Editing a minibinder against RNA pyrophosphohydrolase

The starting design was an 84-residue helical minibinder that laid its first two helices against the last helix, tail and a neighbouring strand of RNA pyrophosphohydrolase. All structures and outcomes here are computed predictions that have not been checked by experiment.

Target: MIDNDGYRLNVGIVICNKKGQVLWAKRYGQYSWQFPQGGIHLTESPEEAMYRELFEELGLNKKDVRILTSTHYWLRYKLPKHLVRWNTDPVCIGQKQRWFLLELTCDDSNINVECTKAPEFDGWCWVSFWYPVRQVVSFKRDVYRQVMKEFFSFVSLIQKHLI

Starting design: GVELSDEDVEELARIGKSSGKNPSPSDYMLIGKALALIIANKKGLSSEEQQKLADKLVEEVLELAKTKSPEEVFKELRKIAKEN

Predicted starting complex, target first:
């Protein structure tokens, strides 16, 4: 779904473990890594879209995670001009995203990136909390930095065993 | 109800400083969520119970912040924990 300003409505998912590491996923057939993410359907809330994408991309169900926090505002990035498809209606110029921080509450073996017939990812690993900000493609970096800044306190609480 | 440790209160206060000296409305929402998670951990609440508690405590903290200073809000967190 693309809004009146040309932004695709989207959710992003940061999954942490008790060590404070975060799940980093490899795009299928590419040397490109990202957090799980996906579009919001017209009839969905951001949370509904998050659970749907969680299953489609990682094979995880609602019971396999708990929500620690989410952004209650939209974060936007523009696509580089060479990635914009100008011959579409409406033209998508970027994405605007709501982000969720989840804790994985099941065994790592429940993660299945090839759960569906058309997988988004073909690999995953745990990485240090700030690693994605340094490694993500440049046009997403400011969004990732803002997201991780907001989520850091909750991951700190996990590492301190306060939650 | 539960007792908050000094460490619990210290970490909640750190969230309140994320936007500067005084908490923003967004910081207070995060404080309510973190408080619910701390209580849920101490009481062994289910994920569903924790989410319902978070909604309740976010509302309570935001309501307190309308009329109370940050210091007064933080003093109330131990009382809120004992009442939930």
């Amino acid at each position: 779904m693309i809004d009146n300003d040309g932004y695709r409505l989207n959710v992003g998912i940061v999954i942490c473990n008790k060590k404070g590491q975060v799940l980093w996923a490899k795009r299928y057939g590419q040397y490109s890594w990202q957090f799980p993410q996906g579009g919001i359907h017209l009839t969905e809330s951001p949370e509904e879209a998050m659970y749907r994408e969680l299953f489609e991309e990682l094979g995880l169900n609602k019971k396999d995670v708990r929500i620690l926090t989410s952004t209650h505002y939209w974060l936007r990035y523009k696509l580089p001009k060479h990635l914009v498809r100008w011959n579409t209606d409406p033209v998508c110029i970027g994405q605007k995203q709501r982000w969720f921080l989840l804790e994985l509450t099941c065994d790592d073996s429940n993660i299945n990136v090839e759960c569906t017939k058309a997988p988004e990812f073909d690999g995953w690993c745990w990485v240090s909390f700030w690693y994605p900000v340094r490694q993500v493609v440049s046009f997403k970096r400011d969004v990732y930095r803002q997201v991780m800044k907001e989520f850091f306190s909750f991951v700190s609480l996990i590492q301190k065993h306060l939650i | 109800g539960v007792e908050l440790s000094d460490e619990d209160v210290e970490e909640l206060a750190r969230i309140g400083k994320s936007s500067g000296k005084n908490p923003s409305p967004s910081d207070y929402m995060l404080i309510g969520k973190a408080l619910a998670l701390i209580i849920a951990n101490k009481k062994g609440l289910s994920s569903e119970e924790q989410q319902k508690l978070a909604d309740k405590l976010v509302e309570e903290v935001l309501e307190l912040a309308k009329t109370k200073s940050p210091e007064e809000v933080f003093k109330e967190l131990r009382k809120i924990a004992k009442e939930n």

Binder helix 2 covered target Leu68, Phe154 and Ile163, while helix 1 met target Lys160 and Leu162. Each design below was made by editing the best design so far and was compared with it. Edited residues are always the binder's.

The first design had glutamine in place of Glu7, methionine in place of Leu37 and asparagine in place of Gln50. Leu37 had rested against target Leu68, Phe154 and Ile163. The result was a predicted loss. Methionine kept those partners, but binder Ile38 left target Ile163, suggesting looser packing.

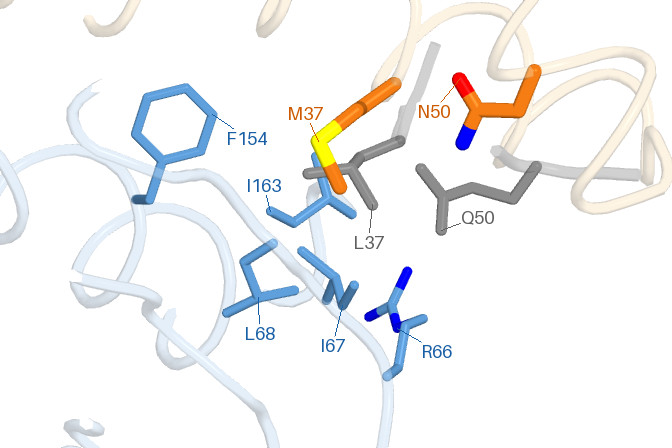
Met37 and Asn50 near target Ile67, Leu68 and Phe154, with old side chains gray, new ones orange and target residues blue. Only one of the repeated predictions is pictured each time, with dashes for its possible hydrogen bonds; some don't hold up in repeat predictions, and the text doesn't count them.

Next came arginine in place of Glu11, leucine in place of Arg14 and methionine in place of Ser47. Glu11 had formed a salt bridge with target Lys160, whose positive charge also lay near Arg14. A large predicted loss followed. The binder shifted and the bridge vanished, which Met47's new packing against the target strand apparently could not offset.

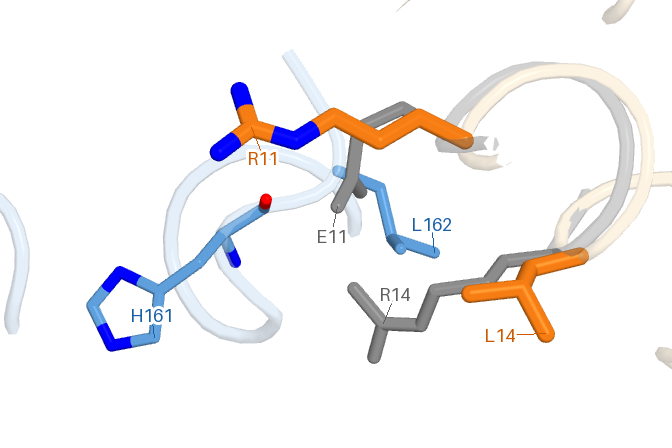
Arg11 and Leu14 near target His161 and Leu162, with the old binder laid onto the new pose.

The third design put valine in place of Ile38, which touched target Ile163, and aspartate in place of Ser47. It gave a predicted loss. Valine still reached that partner, but binder Glu11 and Met29 lost packing, which may explain the cost.

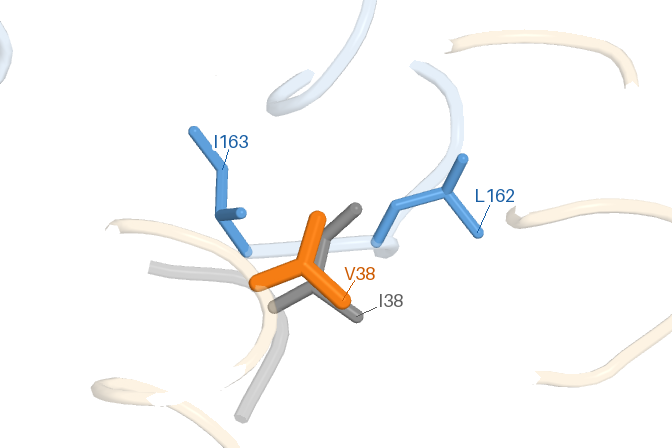
Val38 beside target Leu162 and Ile163.

Glutamate then went in place of Lys33, and arginine in place of Ile38. Lys33 had hydrogen-bonded to target Thr69, Ser70 and His72. The predicted loss was large, and the binder could not be placed reliably. Either reversing that charge or bringing a charge up to nonpolar target Ile163 could be responsible.

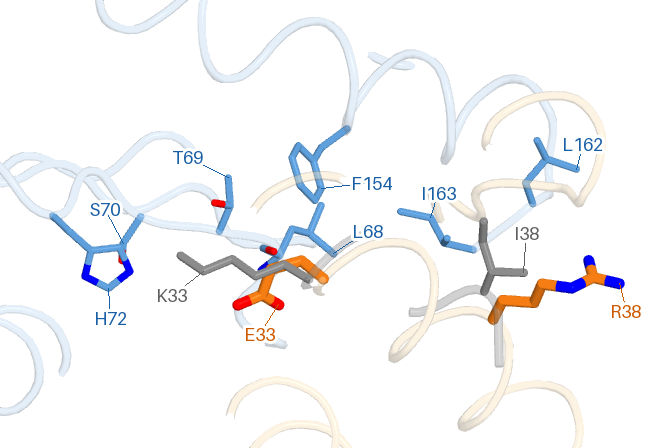
Glu33 and Arg38 laid onto the earlier pose, near target Ser70, His72 and Ile163.

The fifth design had isoleucine in place of Leu30, which lay on target Phe154, and arginine in place of Gln51, which grazed target Ile67. This brought a predicted gain, and both edits were kept. Ile30 held the same aromatic contact, Arg51 formed a salt bridge with target Glu47, and binder Lys33 formed another with target Glu150. Better charge pairing probably helped, though neither edit was tested alone.

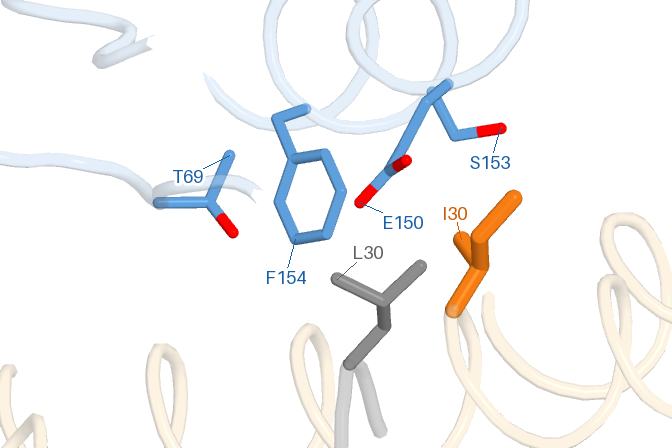
Ile30 near target Glu150 and Phe154.

Onto that went leucine in place of Glu11, arginine in place of Ile38 and valine in place of Ser47. Glu11 had paired with target Lys160, while the others made only glancing contact. No dependable pose emerged, a large predicted loss. Removing a paired charge and adding one near nonpolar residues were both plausible causes.

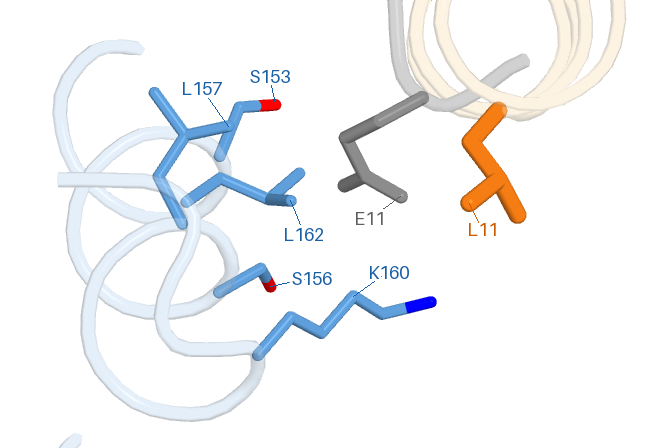
Leu11 laid onto the earlier pose, near target Leu157 and Lys160.

The seventh design used arginine in place of Lys17, valine in place of Ile31 and alanine in place of Lys82. None of the old residues consistently touched the target. A predicted gain carried all three edits forward. The new residues made no lasting contact either, so the interface does not explain it.

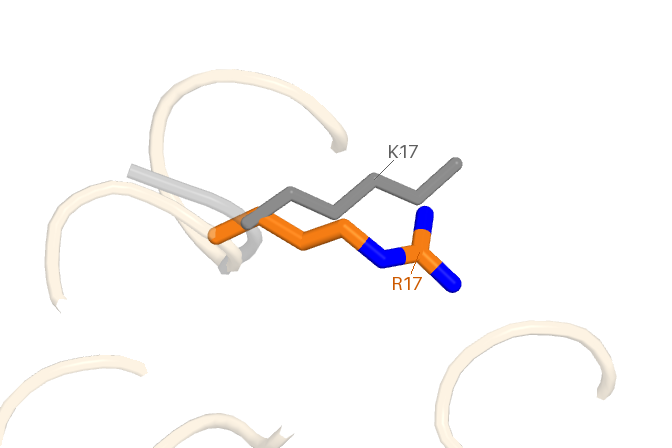
Arg17, with no target residue close enough to draw.

Then came glutamine in place of Glu7, serine in place of Glu11 and alanine in place of Asn41, which had hydrogen-bonded to target Arg66. Together they produced a large predicted loss. Ser11 offered target Lys160 only a hydrogen bond, and Ala41 kept only its packing, so weaker polar anchoring was the likely cause.

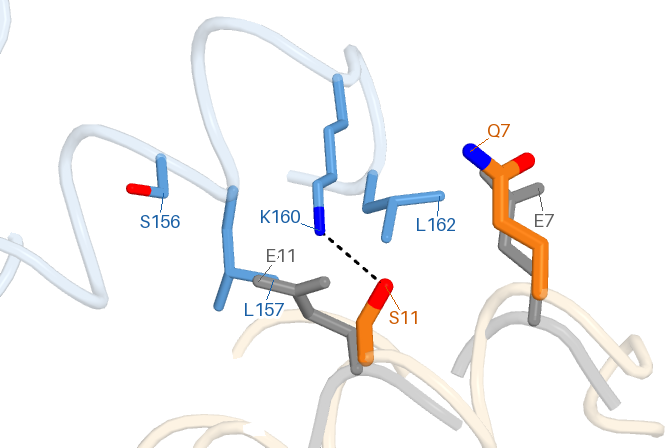
Ser11 and Gln7 near target Lys160 and Leu162.

The ninth design put phenylalanine in place of Glu7, tyrosine in place of Ile30 and isoleucine in place of Asn41. Ile30 had touched target Glu150 and Phe154. There was a large predicted loss. Tyr30 reached target Ser153, but Ile41 could not hydrogen-bond to target Arg66 and Phe7 found no steady partner, so the added bulk seemed to buy little.

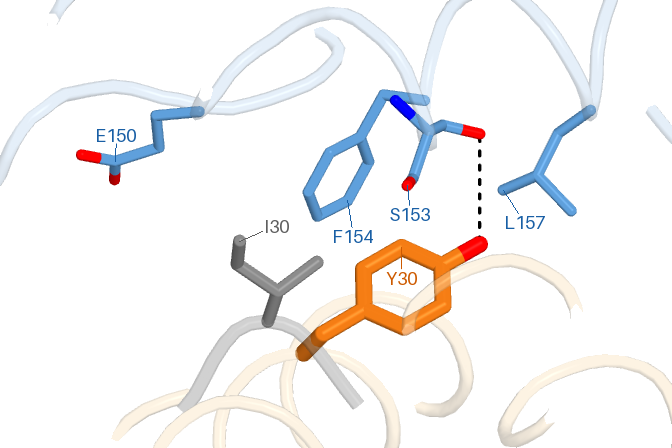
Tyr30 near target Ser153 and Phe154.

Another design combined glutamine in place of Glu7, arginine in place of Lys33 and isoleucine in place of Ala34. Lys33 had bonded to the backbone of target Ser70, and Ala34 had skimmed target Phe154. The outcome was a large predicted loss. Arg33 kept the salt bridge but lost the backbone bond. Ile34 added packing while binder Ile30 left target Phe154, possibly through crowding.

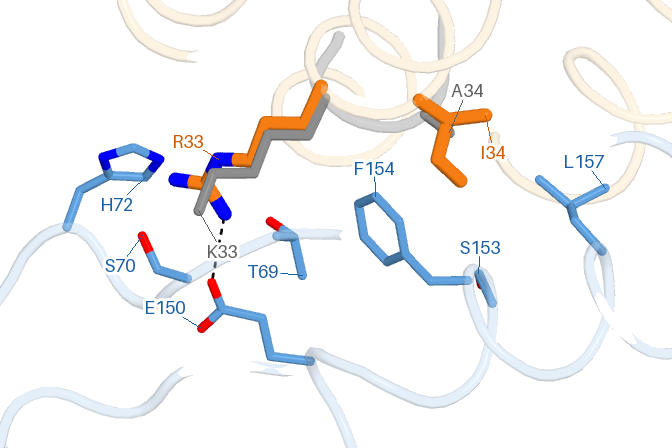
Arg33 and Ile34 near target Ser70, Glu150 and Phe154.

Leucine in place of Glu11 was next tried with glutamate in place of Met29 and serine in place of Leu37. Met29 had sat near target Glu150, and Leu37 on the nonpolar patch. This meant a large predicted loss and an uncertain pose, probably because a salt bridge and central packing were removed together.

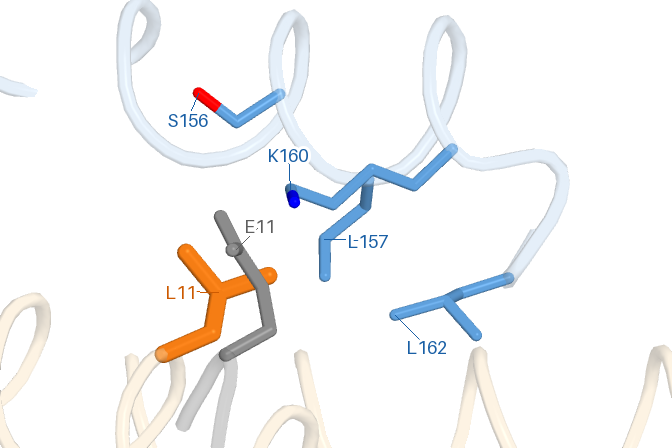
Leu11 near target Leu157, Lys160 and Leu162.

The twelfth design had glutamine in place of Glu7, which brushed target Leu162, and aspartate in place of Glu11, the partner of target Lys160. It showed a large predicted loss. Asp11 preserved the salt bridge but no longer packed against the lysine, hinting that length mattered, although Gln7 may share the blame.

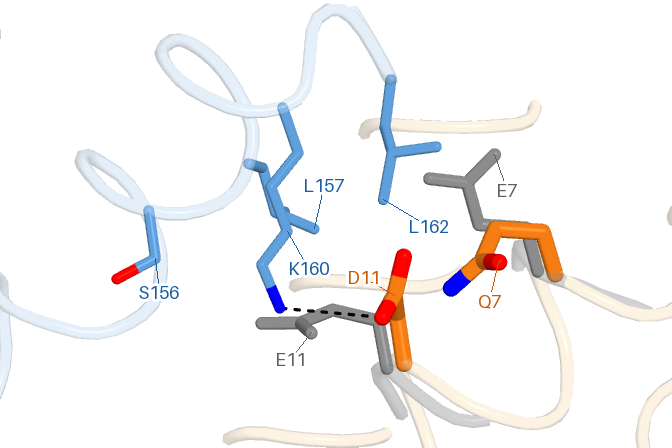
Asp11 and Gln7 near target Lys160 and Leu162.

Asparagine went in place of Ile15, which leaned on target Ser153, along with serine in place of Asp55, near target His72. The binder's placement became unreliable, with a large predicted loss. A polar side chain at position 15 may have undermined the packing of helix 1.

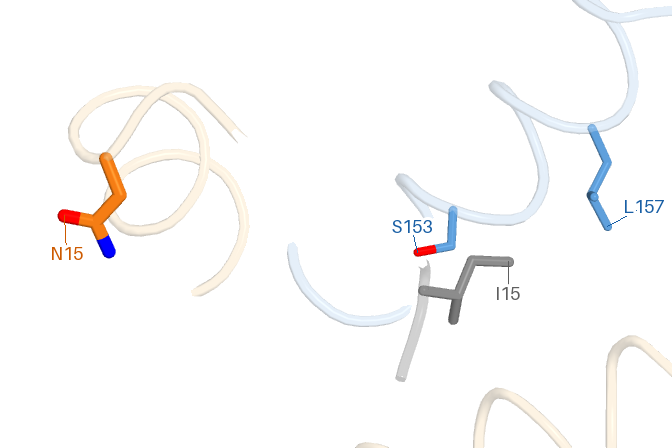
Asn15 laid onto the earlier pose, near target Ser153 and Leu157.

The fourteenth design had glutamine in place of Glu11, opposite target Lys160, and lysine in place of Leu37, on the nonpolar patch. The predicted loss was large, with no trustworthy pose. Burying a charge is costly and glutamine cannot form a salt bridge, so both may have contributed.

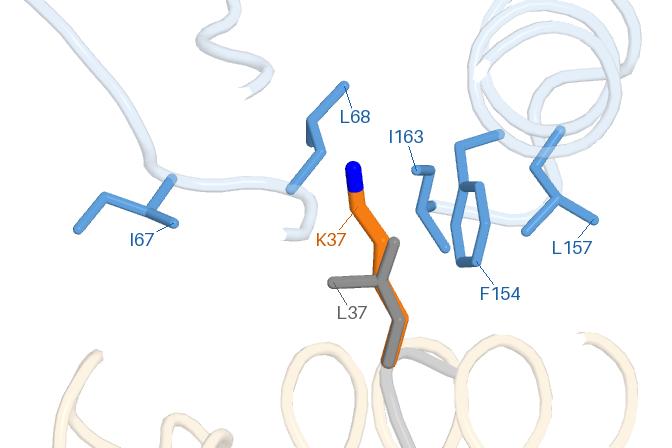
Lys37 laid onto the earlier pose, near target Leu68, Phe154 and Ile163.

Next were histidine in place of Ser18, phenylalanine in place of Asn41 and valine in place of Gln50. Asn41 had bonded to target Arg66, and Gln50 to the backbone of target Ile67 and Leu68. A large predicted loss resulted. Those bonds disappeared, and Phe41's packing on the target's tail seemed a poor exchange.

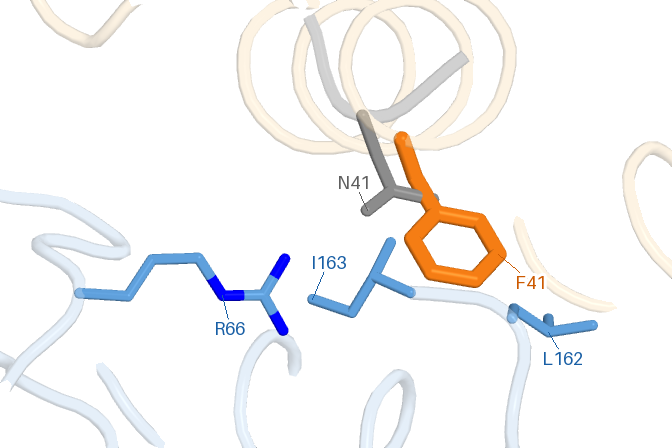
Phe41 near target Arg66, Leu162 and Ile163.

The sixteenth design put glutamine in place of Asp8, aspartate in place of Ser26 and proline in place of Ser69. Asp8 had grazed target Leu162, and the serines had no steady partners. It made a predicted gain and became the best design so far. Gln8 packed against target Leu162 and hydrogen-bonded to its backbone, Asp26 brushed target Tyr73, and Pro69 stayed clear. Glutamine's longer reach may have helped, as might a loop stiffened by proline.

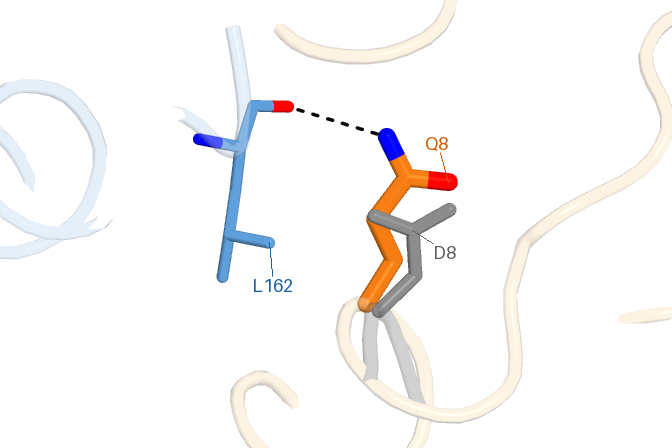
Gln8 beside target Leu162.

Valine then went in place of Asp26, leucine in place of Lys33 and proline in place of Gln50. Lys33 had linked target Ser70 and Glu150, while Gln50 held the target strand. The design took a large predicted loss and shifted position. Leu33 touched only target Ser153, and Pro50 had no steady partner. Lost polar bonds, and perhaps a helix distorted by proline, could account for it.

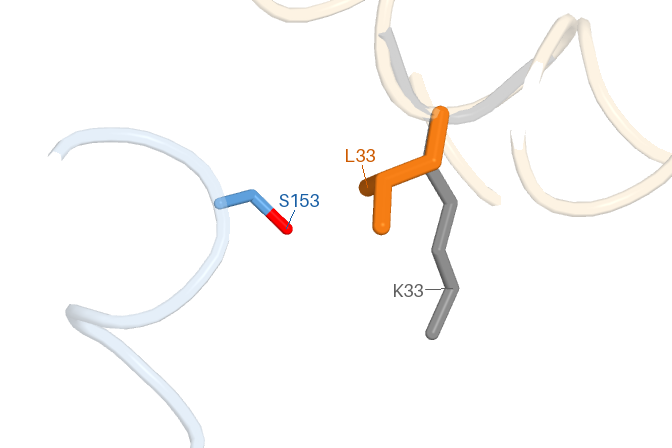
Leu33 near target Ser153, with the old binder laid onto the new pose.

The eighteenth design had proline in place of Lys33, glutamine in place of Ser47 and glutamine in place of Arg51. Ser47 and Arg51 had both engaged target Glu47. Here the predicted loss was large. Gln47 bonded to target Tyr51 and Ile67, but that apparently did not make up for the salt bridges lost at binder positions 33 and 51.

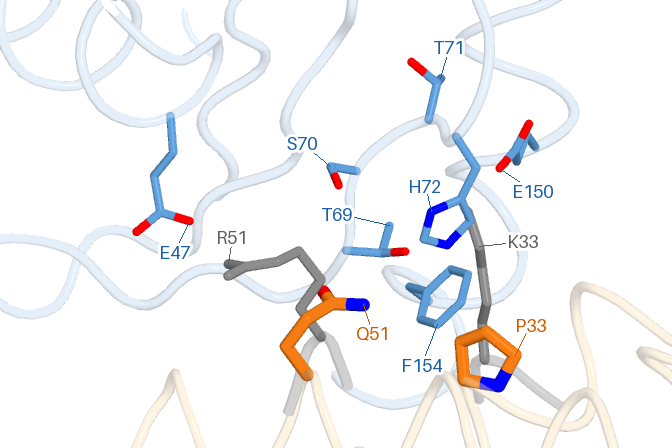
Pro33 and Gln51 near target Glu47, Glu150 and Phe154.

The best design overall was the sixteenth, a large predicted gain over the start with a confidently modelled interface. It carried Gln8, Arg17, Asp26, Ile30, Val31, Arg51, Pro69 and Ala82.

Final design: GVELSDEQVEELARIGRSSGKNPSPDDYMIVGKALALIIANKKGLSSEEQRKLADKLVEEVLELAKTKPPEEVFKELRKIAAEN

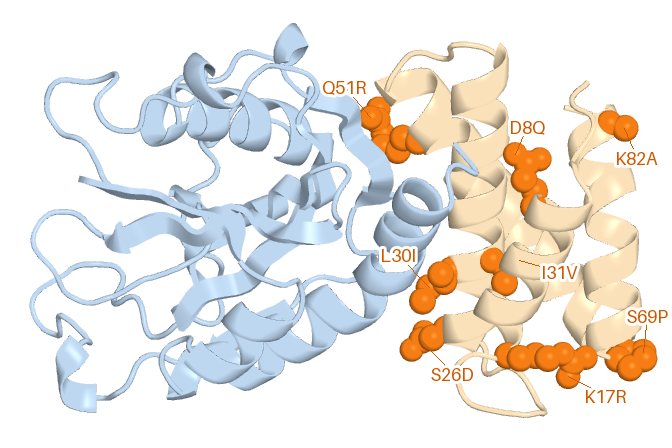
The final complex, with the target pale blue, the binder pale orange and side chains changed from the start as orange spheres.

The predictions favor a nonpolar centre, with binder Ile30, a small Ala34, Leu37 and Ile38 over target Leu68, Phe154 and Ile163, and binder Ile15 against target Ser153. Around it they favor matched charges: binder Glu11 with target Lys160, binder Lys33 with target Glu150, and binder Arg51 with target Glu47. Amide side chains at binder positions 8, 41 and 50 supplied hydrogen bonds to the target's tail and strand.

Because edits came in groups, these individual preferences remain inferences. The predictions argue against charges in the nonpolar centre, extra bulk at binder positions 30 and 34, prolines in contacting helices, and nonpolar replacements for the polar anchors. Even aspartate at binder position 11 and arginine at 33, which kept the charge, appeared only in designs with large predicted losses.